# Designing a nanobody against a Gimesia DUF1573 protein

The target was a DUF1573 domain-containing protein from Gimesia, and the sequence used may represent one domain of it. The binder was a 113-residue nanobody.

Target sequence: MVTSLDDADSETPHGGILTQILVSNHSSSLVRVVGFSARCSCIERLFDLPRVLAPGDEVALEVKIYLPLPEGGAPAIVFVEEGQTVWKRKVYFIQ

Starting nanobody: QVQLQESGGGLVQAGGSLRLSCAASGNIFGIDFMGWYRQAPGKEREFVAAIDSDGDIAYADSVKGRFTISRDNAKNTVYLQMNSLKPEDTAVYYCASLQQGYWGQGTQVTVSS

Here is the predicted structure of the unmutated complex.
């Protein structure tokens, strides 16, 4: 998943850009966002974990992005638990 | 079929350290994404940490900065270094093959005050 900072972002007075990762539960079972990993300090997590989603739920995971981003974008990984398994979804932030 | 065997649990004083090990054996082809859960008496099982083969790592907020997950691919073993232990860390710790849903039998960690 690729997230562009130009489309839905807001700026703060201190140079960070507020944006969101949208997570939708399209399955028939309850899922939980249990982890968040970013390799770059340019991505600041502004949400608490875990976050629970019933079937059909959607949550917005707020983050703050500090420019400049690395060339090729900045990846983050969202870890999602369903039953006894955990999935990962990679998100890229691009300038 | 995959077997996961935890070791390294025990009794430790608050502020102390323990290192848990989880050895994987059996048909381990395709096992990539490993982690730790814990369950205290009367509580639901709680995610602790995960590591994949690319070295991407996630921690539960309650352990971040105190616990370190690592892996030794040659031994098919995942480690959890637990520092600055608190009584709240007392639980049975389970190793898991997170994408496949295989679980170990658990190892008890007890942190005394």
């Amino acid at each position: 998943m690729v997230t562009s900072l130009d489309d839905a972002d807001s700026e703060t007075p201190h140079g960070g850009i507020l944006t969101q990762i949208l997570v939708s539960n399209h399955s028939s079972s309850l899922v939980r966002v249990v982890g968040f990993s970013a390799r770059c300090s340019c991505i600041e997590r502004l949400f608490d974990l875990p976050r629970v989603l019933a079937p059909g739920d959607e949550v917005a995971l707020e983050v703050k992005i500090y420019l400049p981003l690395p060339e090729g974008g900045a990846p983050a990984i969202v870890f999602v638990e369903e039953g006894q398994t955990v999935w990962k979804r990679k998100v890229y932030f691009i300038q | 079929q995959v077997q996961l065997q935890e070791s390294g649990g025990g009794l430790v004083q608050a502020g102390g350290s323990l290192r848990l090990s989880c050895a994987a054996s059996g048909n381990i082809f395709g096992i990539d994404f490993m982690g730790w859960y814990r369950q205290a008496p009367g509580k639901e099982r709680e995610f602790v940490a995960a590591i994949d083969s690319d070295g991407d790592i996630a921690y539960a907020d309650s352990v971040k900065g105190r616990f370190t997950i690592s892996r030794d691919n040659a031994k098919n073993t995942v480690y959890l270094q637990m520092n600055s232990l608190k009584p709240e860390d007392t639980a049975v710790y389970y190793c898991a093959s997170l994408q496949q849903g295989y679980w170990g039998q658990g190892t008890q960690v007890t942190v005394s005050s």

The site lay mostly on β-strands, where target V34, I77, F79 and V86 offered nonpolar surface among the charged R32, R39, R45, E81 and K88. Numbering runs sequentially along each chain, rather than by an antibody scheme.

Every structure and outcome described here was computed, not measured. Each candidate was built from and compared with the best design so far, called the reference.

## Candidate 1

D52->Y/D56->K/L98->V altered three binder contacts. In CDR2, D52 had formed a salt bridge with target K88, and D56 another with R39 while resting against I77. In CDR3, L98 had packed against target V86 and shared a backbone hydrogen bond with it.

The candidate greatly underperformed in silico and could not be docked reliably. Losing two carboxylates and adding a lysine probably suited this basic patch poorly.

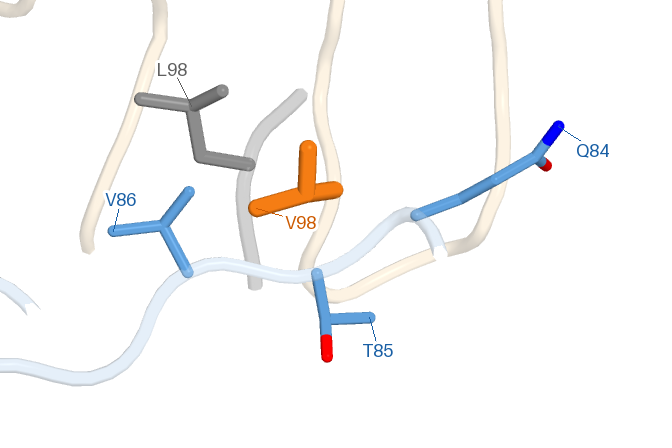
L98->V overlaid on the earlier pose near target Q84, T85 and V86, with the old side chain gray, the new one orange and target residues blue. Dashes in these pictures mark polar contacts in a single prediction; the discussion ignores those that don't recur across predictions.

## Candidate 2

F33->W/D52->K/D56->F replaced the same two aspartates along with CDR1's F33, which had lain against target F79 and V86.

Predicted binding was much weaker, and no dependable pose emerged. Repulsion between the new lysine and target K88 was plausible, as was crowding by tryptophan.

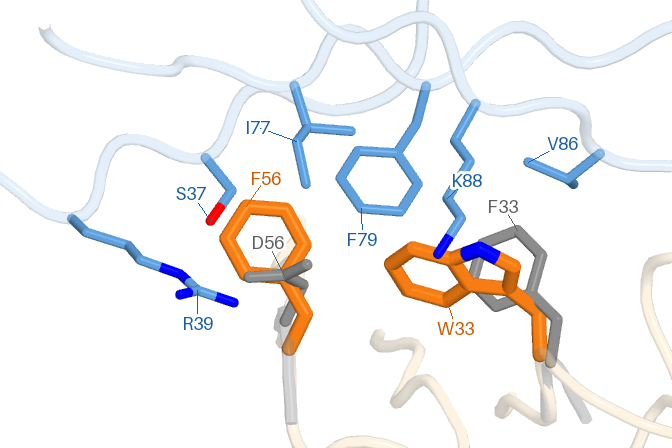
F33->W/D56->F overlaid on the earlier pose near target R39, I77, F79 and V86.

## Candidate 3

A58->Y/Q99->Y/G101->N changed a CDR2 alanine that had rested on target G35 and F79. In CDR3, Q99 had only grazed target T85 and V86, and G101 target Q84 and T85.

By the model, this candidate was far less likely to bind, and its placement was uncertain. Tyrosine may have been too large for the alanine's space, though the other replacements could have contributed.

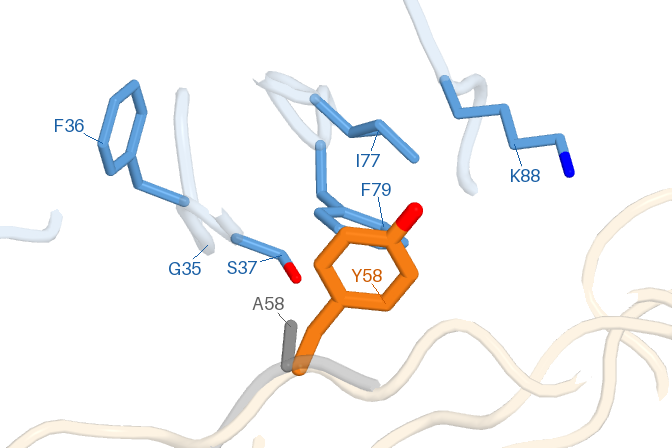
A58->Y overlaid on the earlier pose near target G35 and F79.

## Candidate 4

A58->P changed only the alanine facing target G35 and F79.

The replacement was computed to be strongly favorable and became the reference. P58 packed against target F79. Binder R45 gained a hydrogen bond to the backbone of target G83, and D56 gained one to target S37, while I57 lost its backbone bond to S37. Proline's compact ring may have stiffened the binder backbone while presenting nonpolar surface to the aromatic ring.

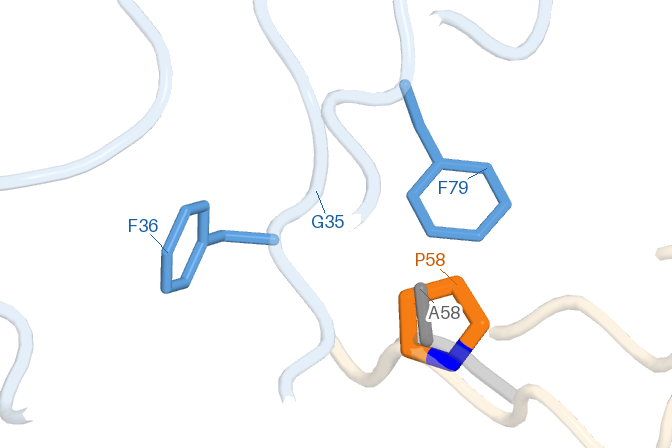
A58->P beside target G35, F36 and F79.

## Candidate 5

I57->Y/L98->T/Q99->D combined two peripheral positions with the leucine on target V86. I57 had brushed target S37, and Q99 target T85 and V86.

Predicted binding fell sharply, leaving no trustworthy pose. Shorter and more polar, threonine would probably have covered the valine less well than leucine.

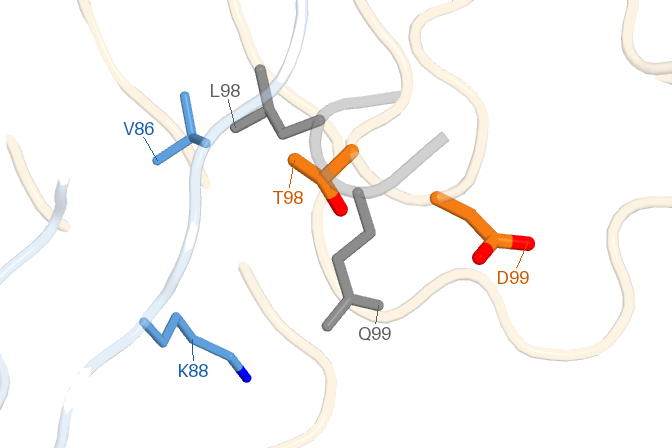
L98->T/Q99->D overlaid on the earlier pose near target V86 and K88.

## Candidate 6

D54->Q/L98->I replaced a CDR2 aspartate whose backbone had hydrogen-bonded to target R39, and exchanged the leucine on target V86 for its isomer.

The pair was computed to be highly unfavorable, with no settled binding geometry. Either the lost negative charge or isoleucine's branching close to the backbone could have been responsible.

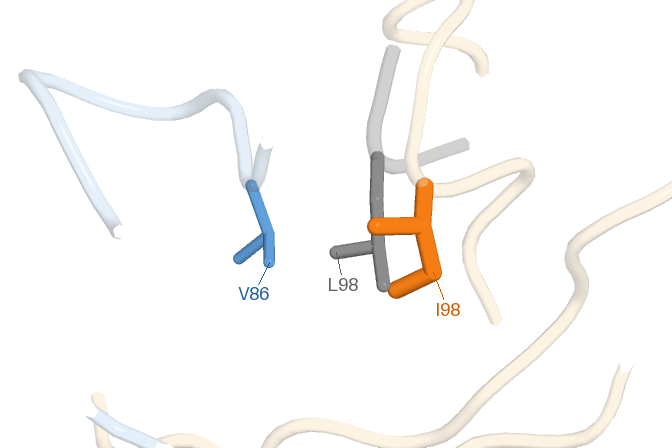
L98->I beside target V86.

## Candidate 7

G55->M added a side chain to a CDR2 glycine that had made only glancing contact with target R39.

It underperformed in silico. M55 found no consistent partner. Binder D61 gained a hydrogen bond to the backbone of target L49, but the bonds from D56 to target S37 and from W103 to the backbone of target Q84 disappeared. The methionine may have shifted the loop without offering anything in return.

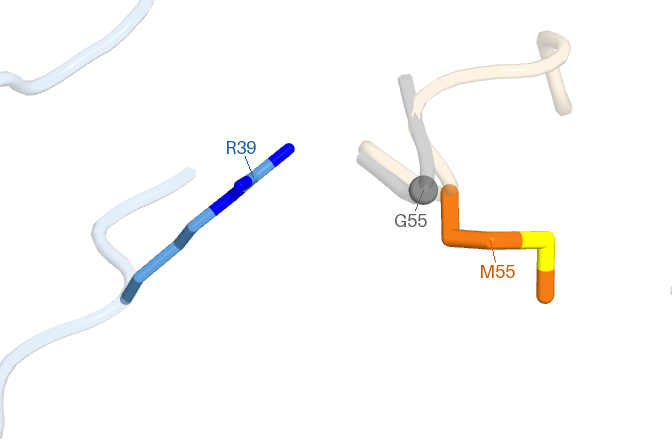
G55->M beside target R39.

## Candidate 8

F33->T/G101->R removed the ring that had contacted target F79, V86 and K88, and put arginine where glycine had skimmed target Q84 and T85.

Binding was much less likely, by the model, which found no reliable arrangement. Threonine may have left the hydrophobic patch underfilled, although the arginine's effect could not be separated.

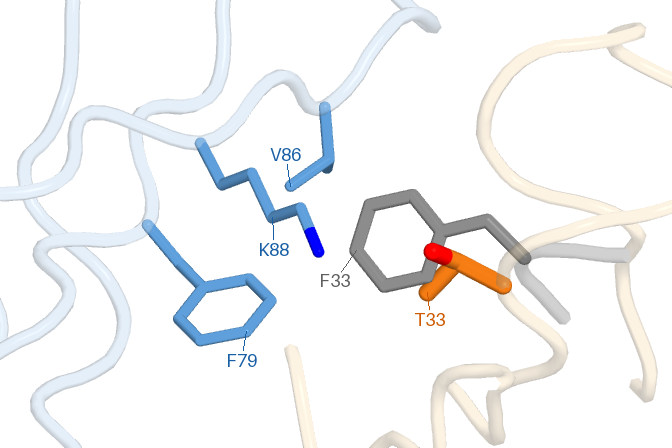
F33->T beside target F79, V86 and K88.

## Candidate 9

G55->W/D56->S/G101->S changed the glycines near target R39 and Q84/T85, together with the aspartate that had engaged target S37, R39 and I77.

The candidate underperformed by a wide margin in silico. Yet W55 packed against target R39, P75, A76 and I77, S56 hydrogen-bonded to S37, and S101 to Q84 and T85. These contacts apparently did not compensate for other changes, including the loss of D56's salt bridge and W103's bond to the target Q84 backbone.

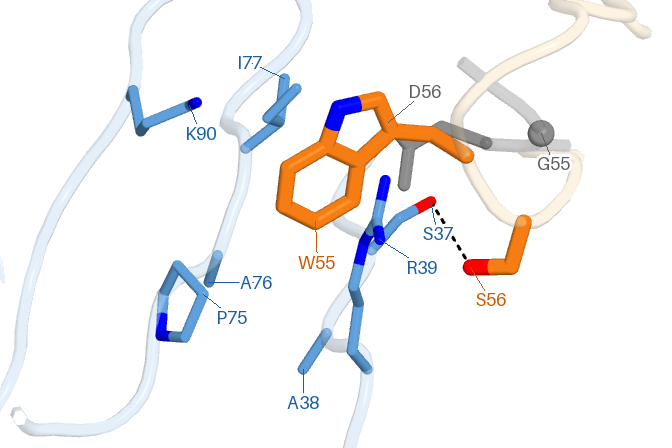
G55->W/D56->S near target S37, R39, P75, A76 and I77.

## Candidate 10

F33->Y added a single hydroxyl to the ring lying against target F79, V86 and K88.

Predicted binding was far weaker. Y33 kept all three neighbors, while binder D56 lost its hydrogen bond to target S37. The contacts hardly explained so large an effect, but the hydroxyl may have been costly to accommodate in a largely nonpolar space.

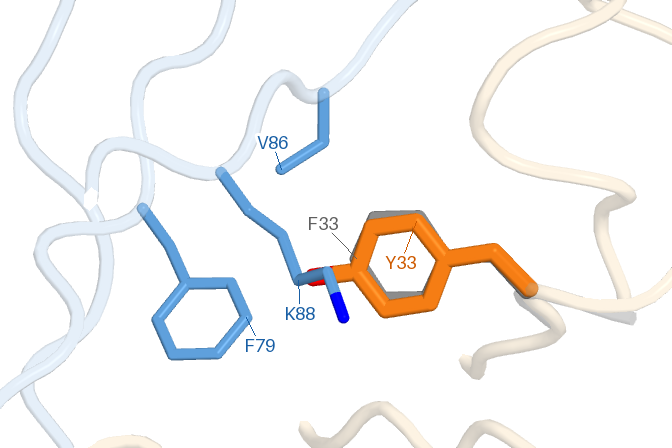
F33->Y beside target F79, V86 and K88.

## Candidate 11

I57->L/P58->L/G101->D replaced the proline on target F79 and two residues at the margins, I57 near target S37 and G101 near target Q84 and T85.

The combination was computed to be very unfavorable and gave no credible pose. Leucine at 58 added bulk and removed proline's backbone constraint, either of which might have mattered.

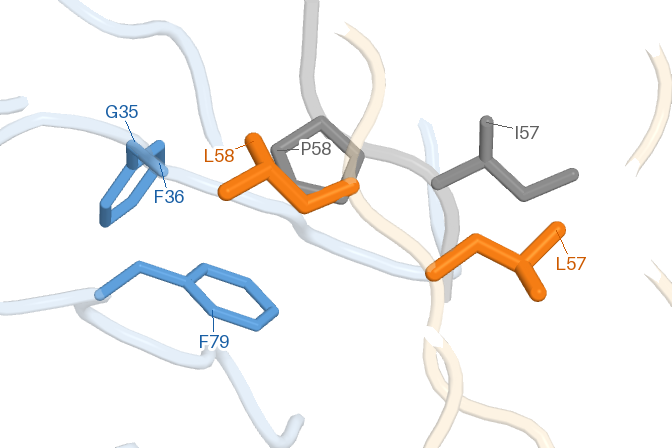
I57->L/P58->L near target G35, F36 and F79.

## Candidate 12

I28->T/F33->M changed two CDR1 residues. I28 had made no lasting target contact, whereas F33 had packed against target F79, V86 and K88.

This candidate outperformed the reference in silico and replaced it. T28 stayed clear of the target, and M33 kept the ring's partners. Binder D56 lost its bond to target S37 but gained packing with F79 and a salt bridge with K88. Flexible methionine may have fitted the patch better, though a contribution from T28 remained possible.

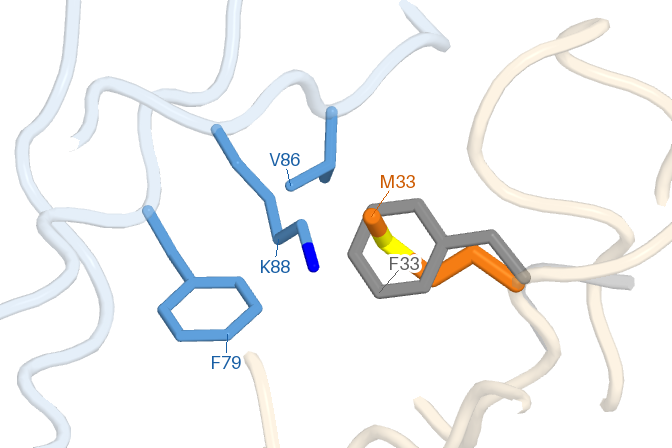
F33->M beside target F79, V86 and K88.

## Candidate 13

D54->R/P58->S/L98->N touched three parts of the interface. D54 had bound target R39 through its backbone and now also paired with K88. P58 had covered target G35 and F79, and L98 target V86.

By the model, binding became far less likely, and the complex was poorly defined. Reversing a charge beside basic residues and making two nonpolar contacts polar were all plausible causes.

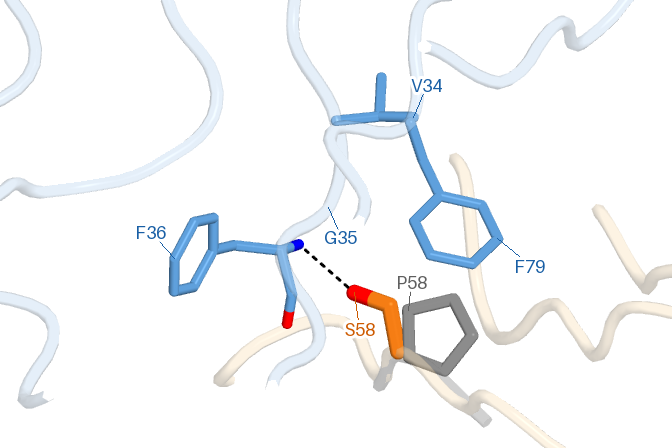
P58->S beside target V34, G35, F36 and F79.

## Candidate 14

G30->A/M33->L/Q100->E replaced the methionine on target F79, V86 and K88, a CDR1 glycine with no regular partner, and a CDR3 glutamine that had grazed target T85.

Predicted binding was stronger, and this became the reference. L33 packed against target F79 and V86, while A30 and E100 remained peripheral. Binder Y37 gained contact with V86, and binder D32 paired with K88. D54 and D56 lost their bridges to K88, and D56 its contact with F79. Leucine may have fitted more compactly, but no replacement was tested alone.

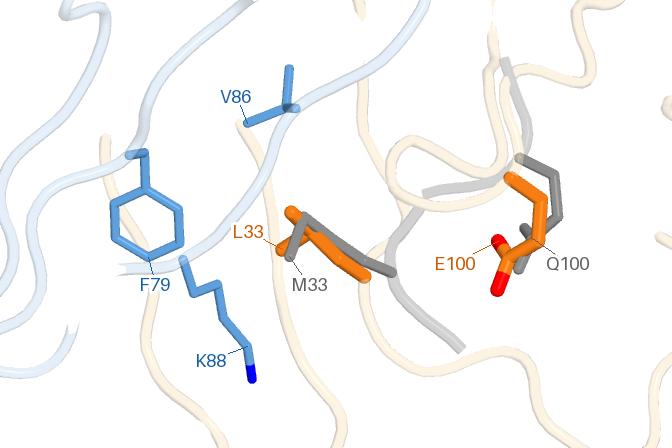
M33->L/Q100->E near target F79, V86 and K88.

## Candidate 15

L98->N put an amide of similar size in place of the leucine that had packed and backbone-bonded with target V86.

The replacement was computed to be strongly unfavorable. N98 retained both interactions, but binder Y37 lost contact with V86, and W103 lost its bond to the target Q84 backbone. The backbone bond evidently was not enough, and a polar side chain probably disrupted the packing around the valine.

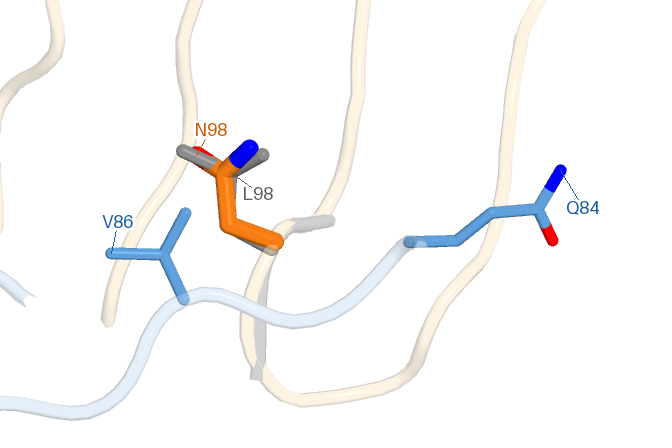
L98->N beside target Q84 and V86.

## Candidate 16

L33->W/D56->I enlarged the residue on target F79 and V86 and replaced the aspartate that had contacted target R39 and I77.

In silico, the pair underperformed badly and could not be placed with confidence. Isoleucine could not preserve the salt bridge, and tryptophan may have overfilled position 33.

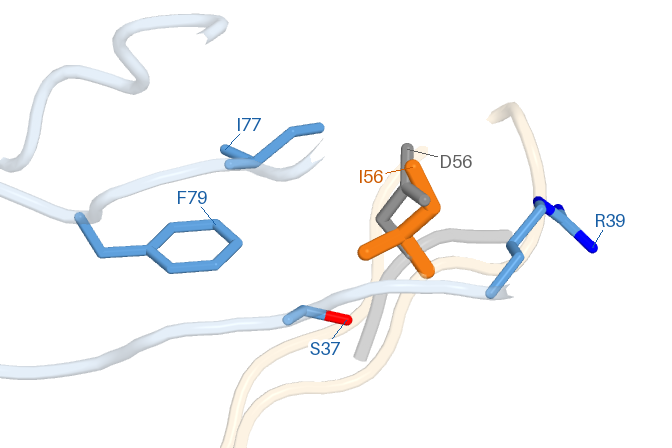
D56->I beside target S37, R39, I77 and F79.

## Candidate 17

D32->P/P58->A/Q99->R removed a salt bridge to target K88, restored the original alanine facing target G35 and F79, and changed a glutamine that had brushed target T85, V86 and K88.

Predicted binding was much weaker. P32 made no stable contact, A58 kept the proline's neighbors, and R99 lay against target W87. The reversion was consistent with candidate 4, and the less negative charge around K88 may have added to the loss.

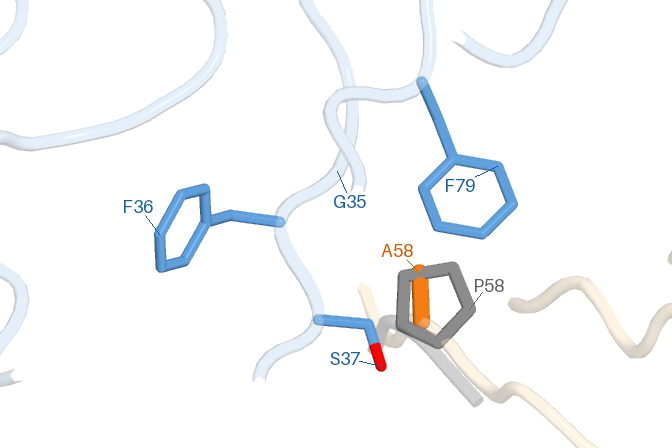
P58->A beside target G35, F36, S37 and F79.

## Candidate 18

D54->E/G55->K changed two neighbors of target R39. D54 had bonded to it through the backbone, and G55 had scarcely reached it.

Predicted binding was essentially unchanged, so the reference was kept. E54 formed a salt bridge with target R39, while K55 had no persistent partner. The new bridge may have offset a cost of replacing the glycine.

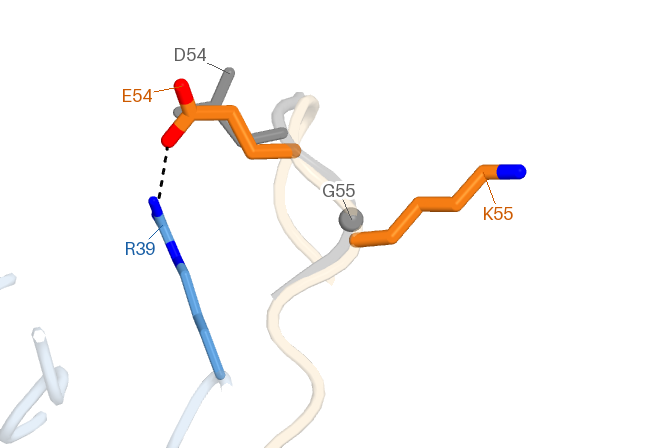
D54->E/G55->K beside target R39.

## The resulting design

Candidate 14 was the best overall, carrying I28->T/G30->A/F33->L/A58->P/Q100->E relative to the start. It far outperformed the starting nanobody in silico, and its interface was predicted with confidence.

Final nanobody: QVQLQESGGGLVQAGGSLRLSCAASGNTFAIDLMGWYRQAPGKEREFVAAIDSDGDIPYADSVKGRFTISRDNAKNTVYLQMNSLKPEDTAVYYCASLQEGYWGQGTQVTVSS

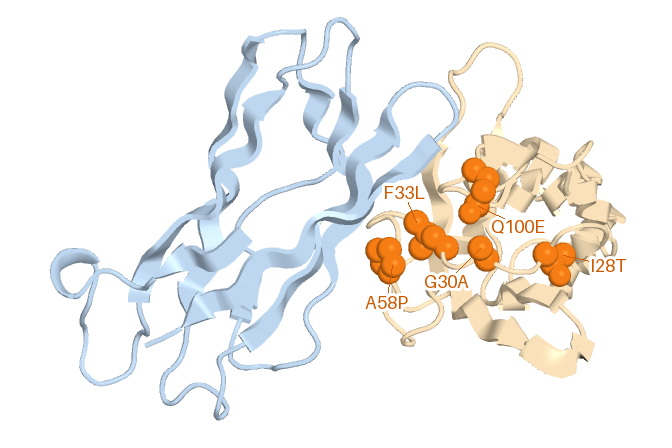
The final complex, with the target pale blue, the binder pale orange and side chains that differ from the start as orange spheres.

## What the target wants from a binder

The predictions favored moderately sized nonpolar side chains over target F79 and V86: leucine or methionine at binder position 33, proline at 58 and leucine at 98, whose backbone also bonded to V86. The preferences for P58 over alanine and L98 over asparagine rested on single replacements.

Around this core, they favored acidic residues, with binder D32 and D52 facing target K88, and D54 and D56 facing target R39. That evidence came from combined replacements, one of which tolerated glutamate at 54.

The unvaried framework completed the modelled interface. Binder Y37 contacted target E81 and V86, F47 covered target V34, and binder R45 and W103 bonded to target Q84. Binder E44 and D61 paired with target R32 and R45, respectively.

The predictions argued against tyrosine at 33, asparagine at 98 and methionine at 55. Less directly, they disfavored tryptophan or threonine at 33, bulky residues at 58, β-branching at 98 and removal of the acidic side chains, even when new contacts appeared elsewhere.